User: The target is a DUF3293 domain-containing protein from Actinomycetes.

Target sequence: MDNTRASATPRNWAGYQQAVVDIRLADRTVRVVPGPQGTAEGHFPEPAGRTIHVITACNPYGRTASAEDNGRAQALLFEEIGRRRLAWWPAAGGTVCGAHVEESAALVGLSDAEARELGRHFGQDAVFAWTPDAWRLLSCSSDETAVSGWTMSTQQPRDPGSCLT

Starting minibinder: MLSAEIIERAKKVAEKQGPNAKYMFDYFIKQIEELEDRNADDDDDDDLDFIDFLQRVLMKIMDRYEEEQ

Predicted complex (target, then binder):
Amino acid sequence: MDNTRASATPRNWAGYQQAVVDIRLADRTVRVVPGPQGTAEGHFPEPAGRTIHVITACNPYGRTASAEDNGRAQALLFEEIGRRRLAWWPAAGGTVCGAHVEESAALVGLSDAEARELGRHFGQDAVFAWTPDAWRLLSCSSDETAVSGWTMSTQQPRDPGSCLT
Amino acid sequence: MLSAEIIERAKKVAEKQGPNAKYMFDYFIKQIEELEDRNADDDDDDDLDFIDFLQRVLMKIMDRYEEEQ
């Protein structure tokens, strides 16, 4: 970890900017795909328009972890969700092609600062923040934010088991 | 090790809390069951410790959900 306040660009920032996120809503799974800034296509699933943060505990510190280590980390993330009594949906983030998929959680009830801190706690370089008008990538270690638009479509759920290998 | 009582408790809590709580509890239960199946013939101290960890975390989560009522 860089030891300066001004550390700006996390590891793999470009990869995070291209990631897609599947969210298992009550009646369907949807995929959120980043798009040109200003694009917002689809029904935002939080009716009050509150920010949905997407956070994983898998593969901390930018390193592929064992299935057991990822399972332990995700169990601790679920404990935090329960402890804070956050509204949430199961989620999975990864590449468009599906070659890399990480189990995640889509959370409601956090500020951006709280979401950055939770991501840091689990060794993550970045978290997502989704609002009706924007899809944002938040650095966990700085104030850096990348802003894009978004498109939502209905998808088959990704296999969250790849996070546990 | 994973008892019917824990499974039944998880079902009842999830029934009150909704499908996302059910997904969470099923995540723990599935992991414990897979570890128990892997460990059926022999004990592996690391697997038994992980099963115990998962059970304790699941119980803590259920305790917190039950406290809201």

Expert: All structures and binding effects discussed here are computed by a model rather than measured.

User: What does F53E do in the binder's third helix?

Expert: It scores below the starting design, our incumbent. Binder Phe53 lies against Arg72 and Leu76 on a target helix, while the glutamate variant cannot be placed reliably. A short, charged side chain probably cannot cover that surface as a ring does.

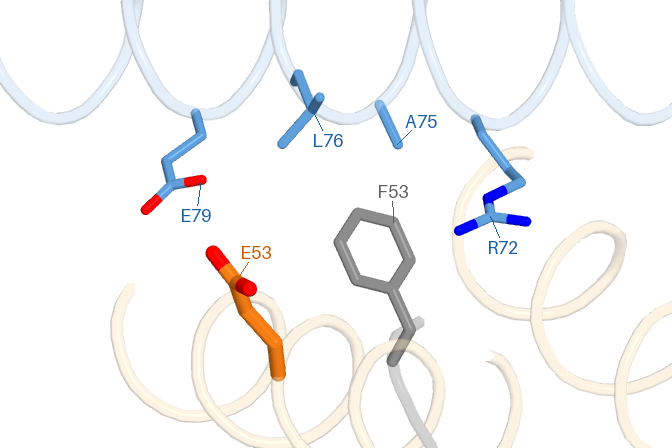
F53E beside target Arg72, Ala75, Leu76 and Glu79, with the old side chain gray, the new one orange and target residues blue. In every panel, a dashed line is a polar contact in that particular model; the text follows the consensus of the predictions, so the two can differ.

User: And F50R, a turn earlier?

Expert: It is predicted to be harmless, scoring about level, so the incumbent stays. Binder Phe50 touches target Glu68 and Arg72. Arginine keeps Glu68 and trades Arg72 for a salt bridge to Asp69, while the binder's own Glu68 stops packing against target Arg85. These changes may cancel out.

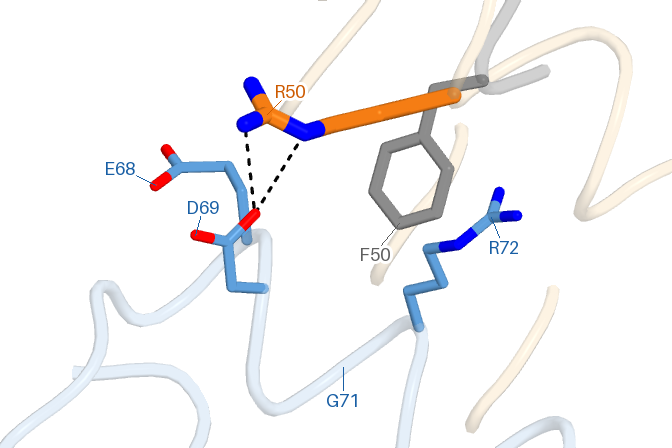
F50R with target Glu68, Asp69, Gly71 and Arg72.

User: How does F53Q fare?

Expert: It underperforms in silico. Phenylalanine's contacts with target Arg72 and Leu76 give way to an uncertain binding mode. Glutamine is neutral, so charge alone is unlikely to explain the glutamate result.

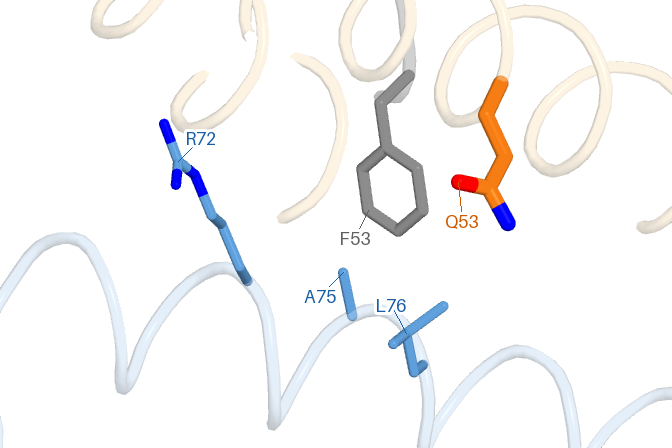
F53Q with target Arg72, Ala75 and Leu76.

User: What about F53R?

Expert: This is computed to be unfavorable, again without a dependable pose. Arginine is long, but it would bring positive charge toward target Arg72 and probably covers Leu76 less well than the ring.

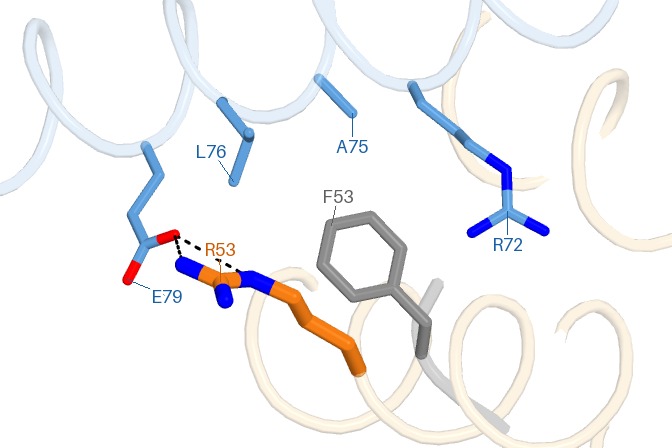
F53R near target Arg72, Ala75, Leu76 and Glu79.

User: And F53L?

Expert: The modelled interface deteriorates, and the binder's position becomes unclear. Leucine is hydrophobic too, which suggests that target Arg72 and Leu76 suit phenylalanine's size and flat face in particular.

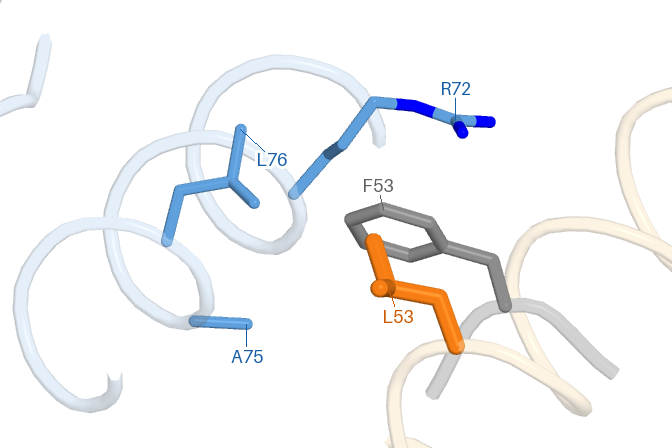
F53L against target Arg72, Ala75 and Leu76.

User: What happens with F28N in the binder's second helix?

Expert: It scores far below the incumbent. Binder Phe28 rests on target Ala75 and Phe78, and with asparagine no convincing complex emerges. A small polar amide is presumably a poor partner for this nonpolar patch.

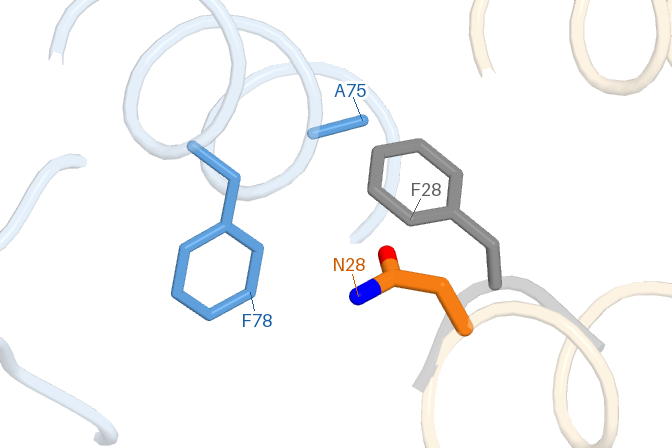
F28N laid onto the earlier design's pose, with target Ala75 and Phe78.

User: And V57N in the third helix?

Expert: It is predicted to be very harmful. Binder Val57 presses against target Glu79, whereas the asparagine variant has no trustworthy placement. Although Glu79 is charged, valine may be fitting against its carbon stem, where an amide would be hard to satisfy.

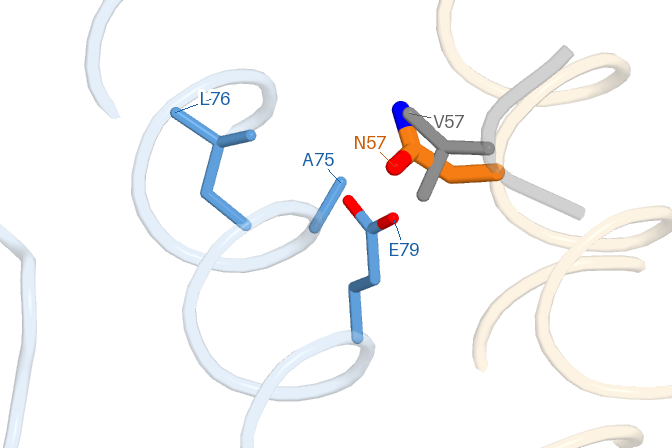
V57N near target Ala75, Leu76 and Glu79.

User: What does M24I do in the second helix?

Expert: It underperforms the incumbent in silico. Binder Met24 nestles among target Phe78, Ile81 and Trp88, between helix and strand. Isoleucine leaves the docking in doubt, perhaps because its branched shape lacks methionine's reach and flexibility.

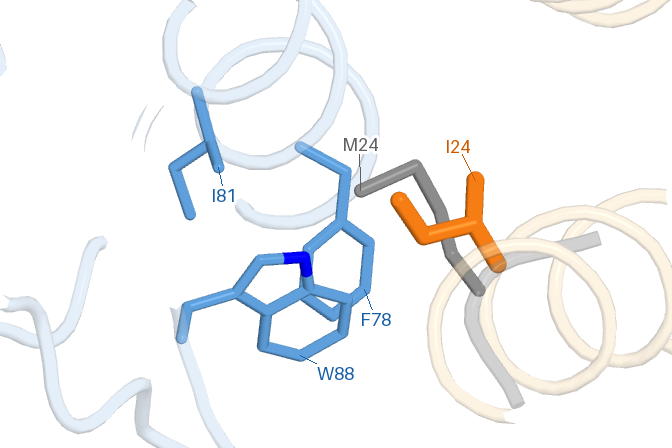
M24I among target Phe78, Ile81 and Trp88.

User: How about V57I?

Expert: The modelled interface is essentially unchanged, and valine stays. Isoleucine meets target Glu79 just as valine does. Together with asparagine, this suggests that nonpolar character matters more here than an extra carbon.

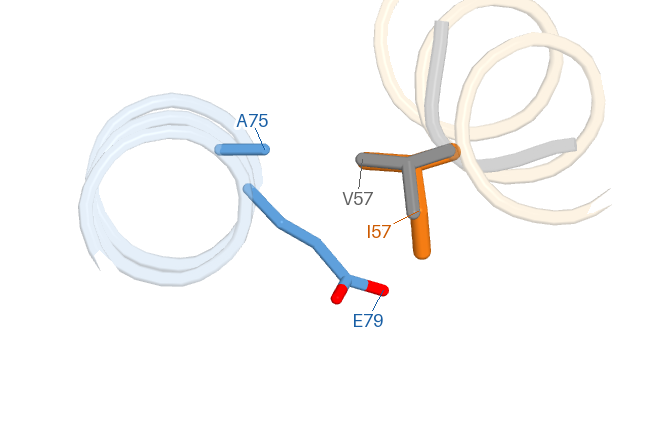
V57I with target Ala75 and Glu79.

User: And Y27I in the second helix?

Expert: It is computed to be strongly unfavorable. Binder Tyr27 spans target Gln74, Phe78 and Glu103, but the model cannot settle on a pose with isoleucine. A compact aliphatic group probably cannot bridge that distance.

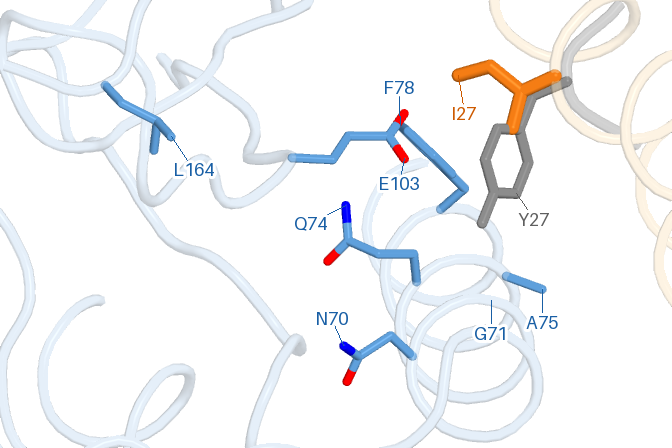
Y27I amid target Asn70, Gly71, Gln74, Ala75, Phe78, Glu103 and Leu164.

User: What about M24Y?

Expert: This variant scores far below the incumbent, with no credible arrangement replacing methionine's fit against target Phe78, Ile81 and Trp88. Tyrosine may be too bulky and rigid. As with isoleucine, shape seems to matter.

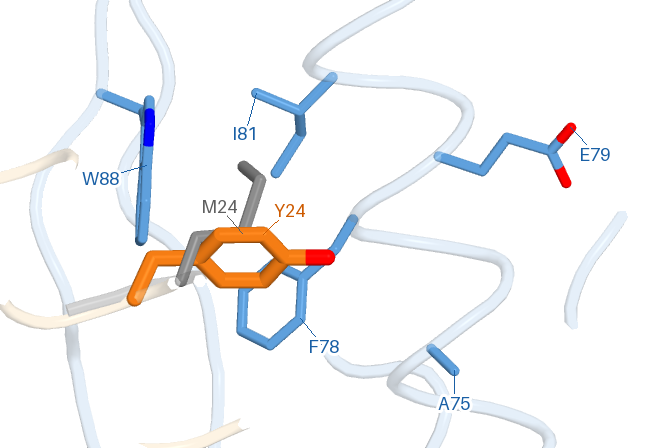
M24Y laid onto the earlier design's pose, with target Ala75, Phe78, Glu79, Ile81 and Trp88.

User: And Y27M?

Expert: It is predicted to be harmful, though less so than isoleucine. Tyrosine's contacts with target Gln74, Phe78 and Glu103 again yield to an unreliable pose. Methionine may recover some reach, but it offers no aromatic face.

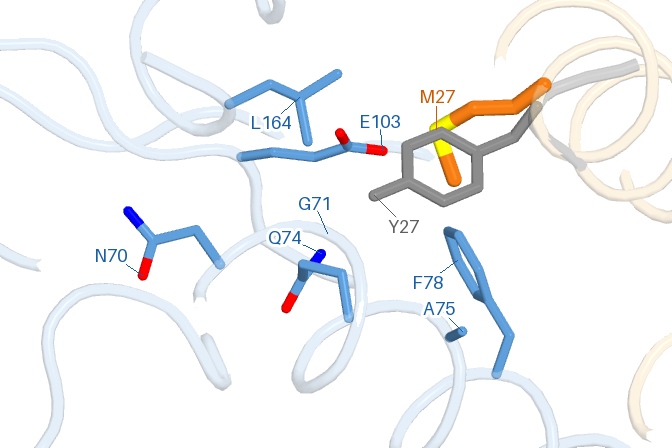
Y27M on the earlier design's pose, with target Asn70, Gly71, Gln74, Ala75, Phe78, Glu103 and Leu164.

User: What does I61L do in the third helix?

Expert: The modelled interface improves greatly, and this variant becomes the incumbent. Binder Ile61 touches target Phe78 and Glu79; leucine keeps Glu79 and exchanges Phe78 for Gly82. Binder Tyr23 also gains packing against target Trp88. Leucine branches farther from the backbone, which may let it settle over the space glycine leaves and seat the binder better.

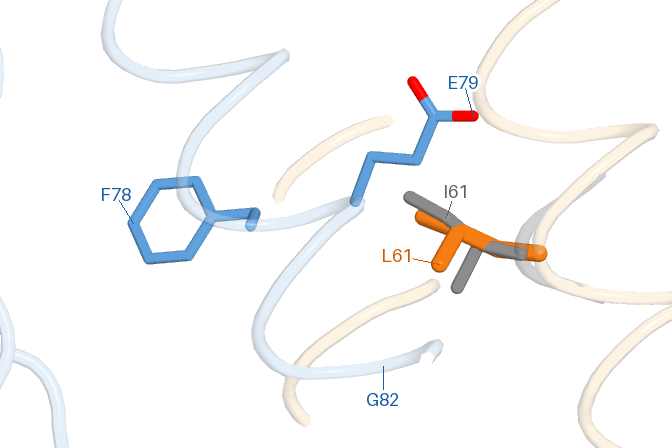
I61L with target Phe78, Glu79 and Gly82.

User: With Leu61 in place, how does F50L fare?

Expert: It scores below the new incumbent. Binder Phe50 here covers target Glu68, Gly71 and Arg72, while leucine reaches only Glu68. The lost coverage, with no salt bridge to offset it, is the likely cost.

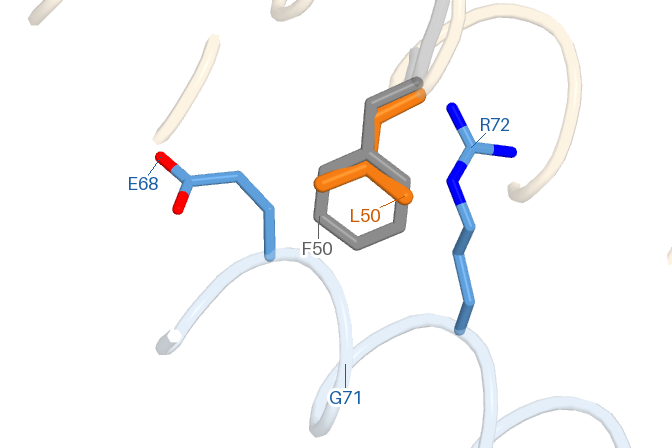
F50L beside target Glu68, Gly71 and Arg72.

User: And F53P?

Expert: It underperforms badly in silico, with no well-defined complex. It removes a ring that now covers target Arg72, Ala75 and Leu76, and proline, lacking a backbone amide hydrogen, probably also distorts the binder's helix.

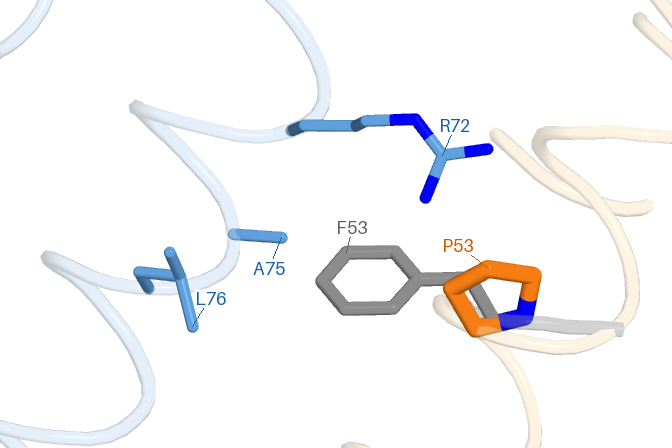
F53P laid onto the earlier design's pose, with target Arg72, Ala75 and Leu76.

User: What about R64I, late in the third helix?

Expert: It is computed to be favorable and joins Leu61 in the incumbent. Binder Arg64 hydrogen-bonds to the backbone of target Arg83 and leans on Arg83 and Arg85, putting like charges close together. Isoleucine gives up that bond, packs against Gly82 and Arg83, and retains a backbone hydrogen bond to Arg85. Relief of repulsion plausibly helps.

Contacts also shift elsewhere. Binder Tyr27 leaves target Glu103 for Trp88 and Pro90, and binder Val57 gains target Ala75. Binder Asn20 loses its contact with target Ala87 and its backbone hydrogen bond to Trp88.

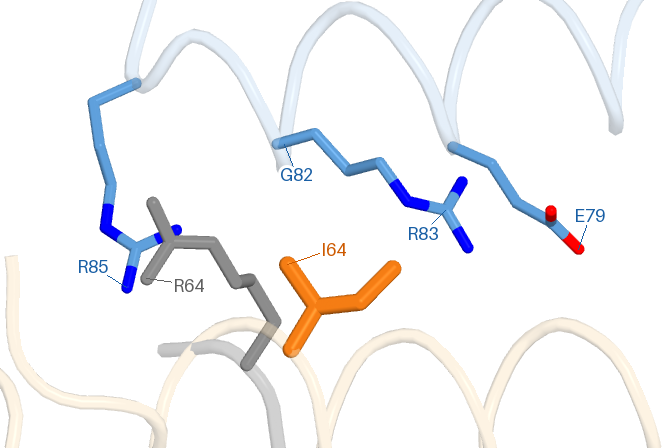
R64I with target Glu79, Gly82, Arg83 and Arg85.

User: And Q69W, at the binder's tail?

Expert: The modelled interface deteriorates. Both glutamine and tryptophan lie against Arg85 in a target loop, so the larger ring finds no new partner. Binder Tyr27 loses target Pro90, though the contacts do not explain why.

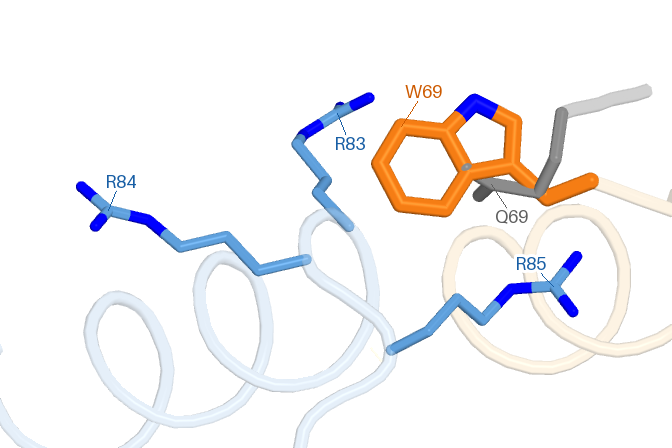
Q69W near target Arg83, Arg84 and Arg85.

User: What does K30E do in the second helix?

Expert: It scores about level with the incumbent and is not kept. Binder Lys30 has no lasting target contact, while glutamate forms a salt bridge with target Arg24. That pairing may be too exposed to water to add much.

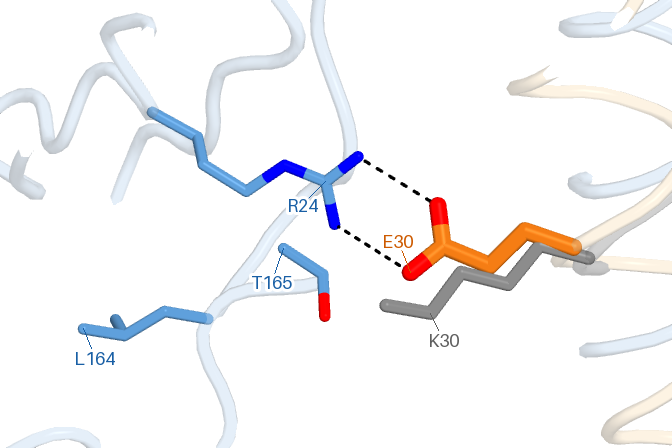
K30E with target Arg24, Leu164 and Thr165.

User: How does F50L fare with both Leu61 and Ile64 present?

Expert: Here it outperforms the incumbent in silico and is kept. Leucine now preserves phenylalanine's contacts with target Glu68, Gly71 and Arg72. Binder Phe53 gains target Ala75, and binder Asp46 packs against target Glu68, although binder Asp49 also nears that like charge. The background differs from the earlier F50L variant only by R64I, which may seat the helix so that a smaller side chain fits.

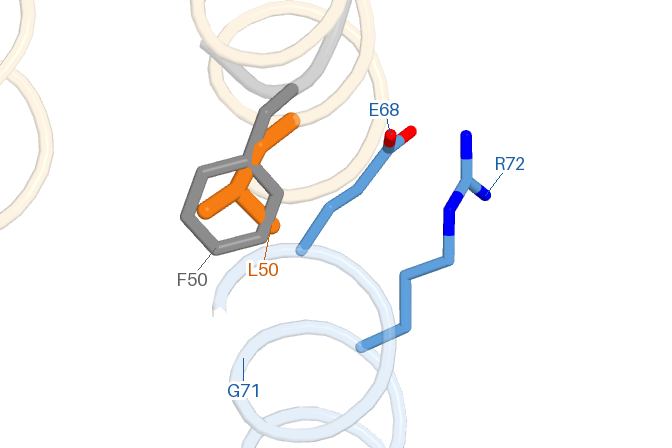
F50L in the Ile64 background, with target Glu68, Gly71 and Arg72.

User: Which design is best overall?

Expert: The one carrying F50L+I61L+R64I, which scores far above the start and has a confidently predicted interface.

Final sequence: MLSAEIIERAKKVAEKQGPNAKYMFDYFIKQIEELEDRNADDDDDDDLDLIDFLQRVLMKLMDIYEEEQ

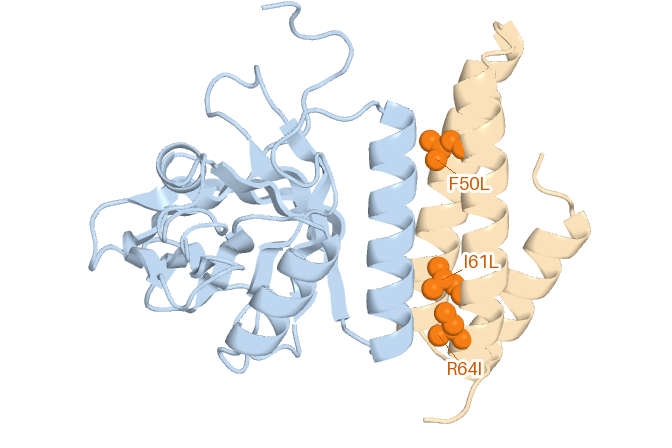
The final complex, with the target pale blue, the binder pale orange and side chains that differ from the start as orange spheres.

User: What does this target want from a binder?

Expert: The predictions favor nonpolar packing along the target helix from Glu68 to Arg83 and onto the neighboring strand. On the binder's second helix, they favor flexible Met24 among target Phe78, Ile81 and Trp88, aromatic Tyr27 over Phe78, Trp88 and Pro90, and Phe28 against Ala75 and Phe78.

On the third helix, they favor Phe53 across target Arg72, Ala75 and Leu76, valine or isoleucine at 57, and leucine at 61, near target Glu79. Position 64 does better with isoleucine than with arginine beside the target's arginines. Position 50 depends on context, with leucine favored only once Ile64 is present.

The predictions argue against replacing the rings at binder positions 27, 28 and 53, branched or bulky residues at 24, asparagine at 57 and tryptophan at 69. New salt bridges from positions 30 and 50 bring no clear computed gain, so side-chain fit appears more useful here than added charge pairs.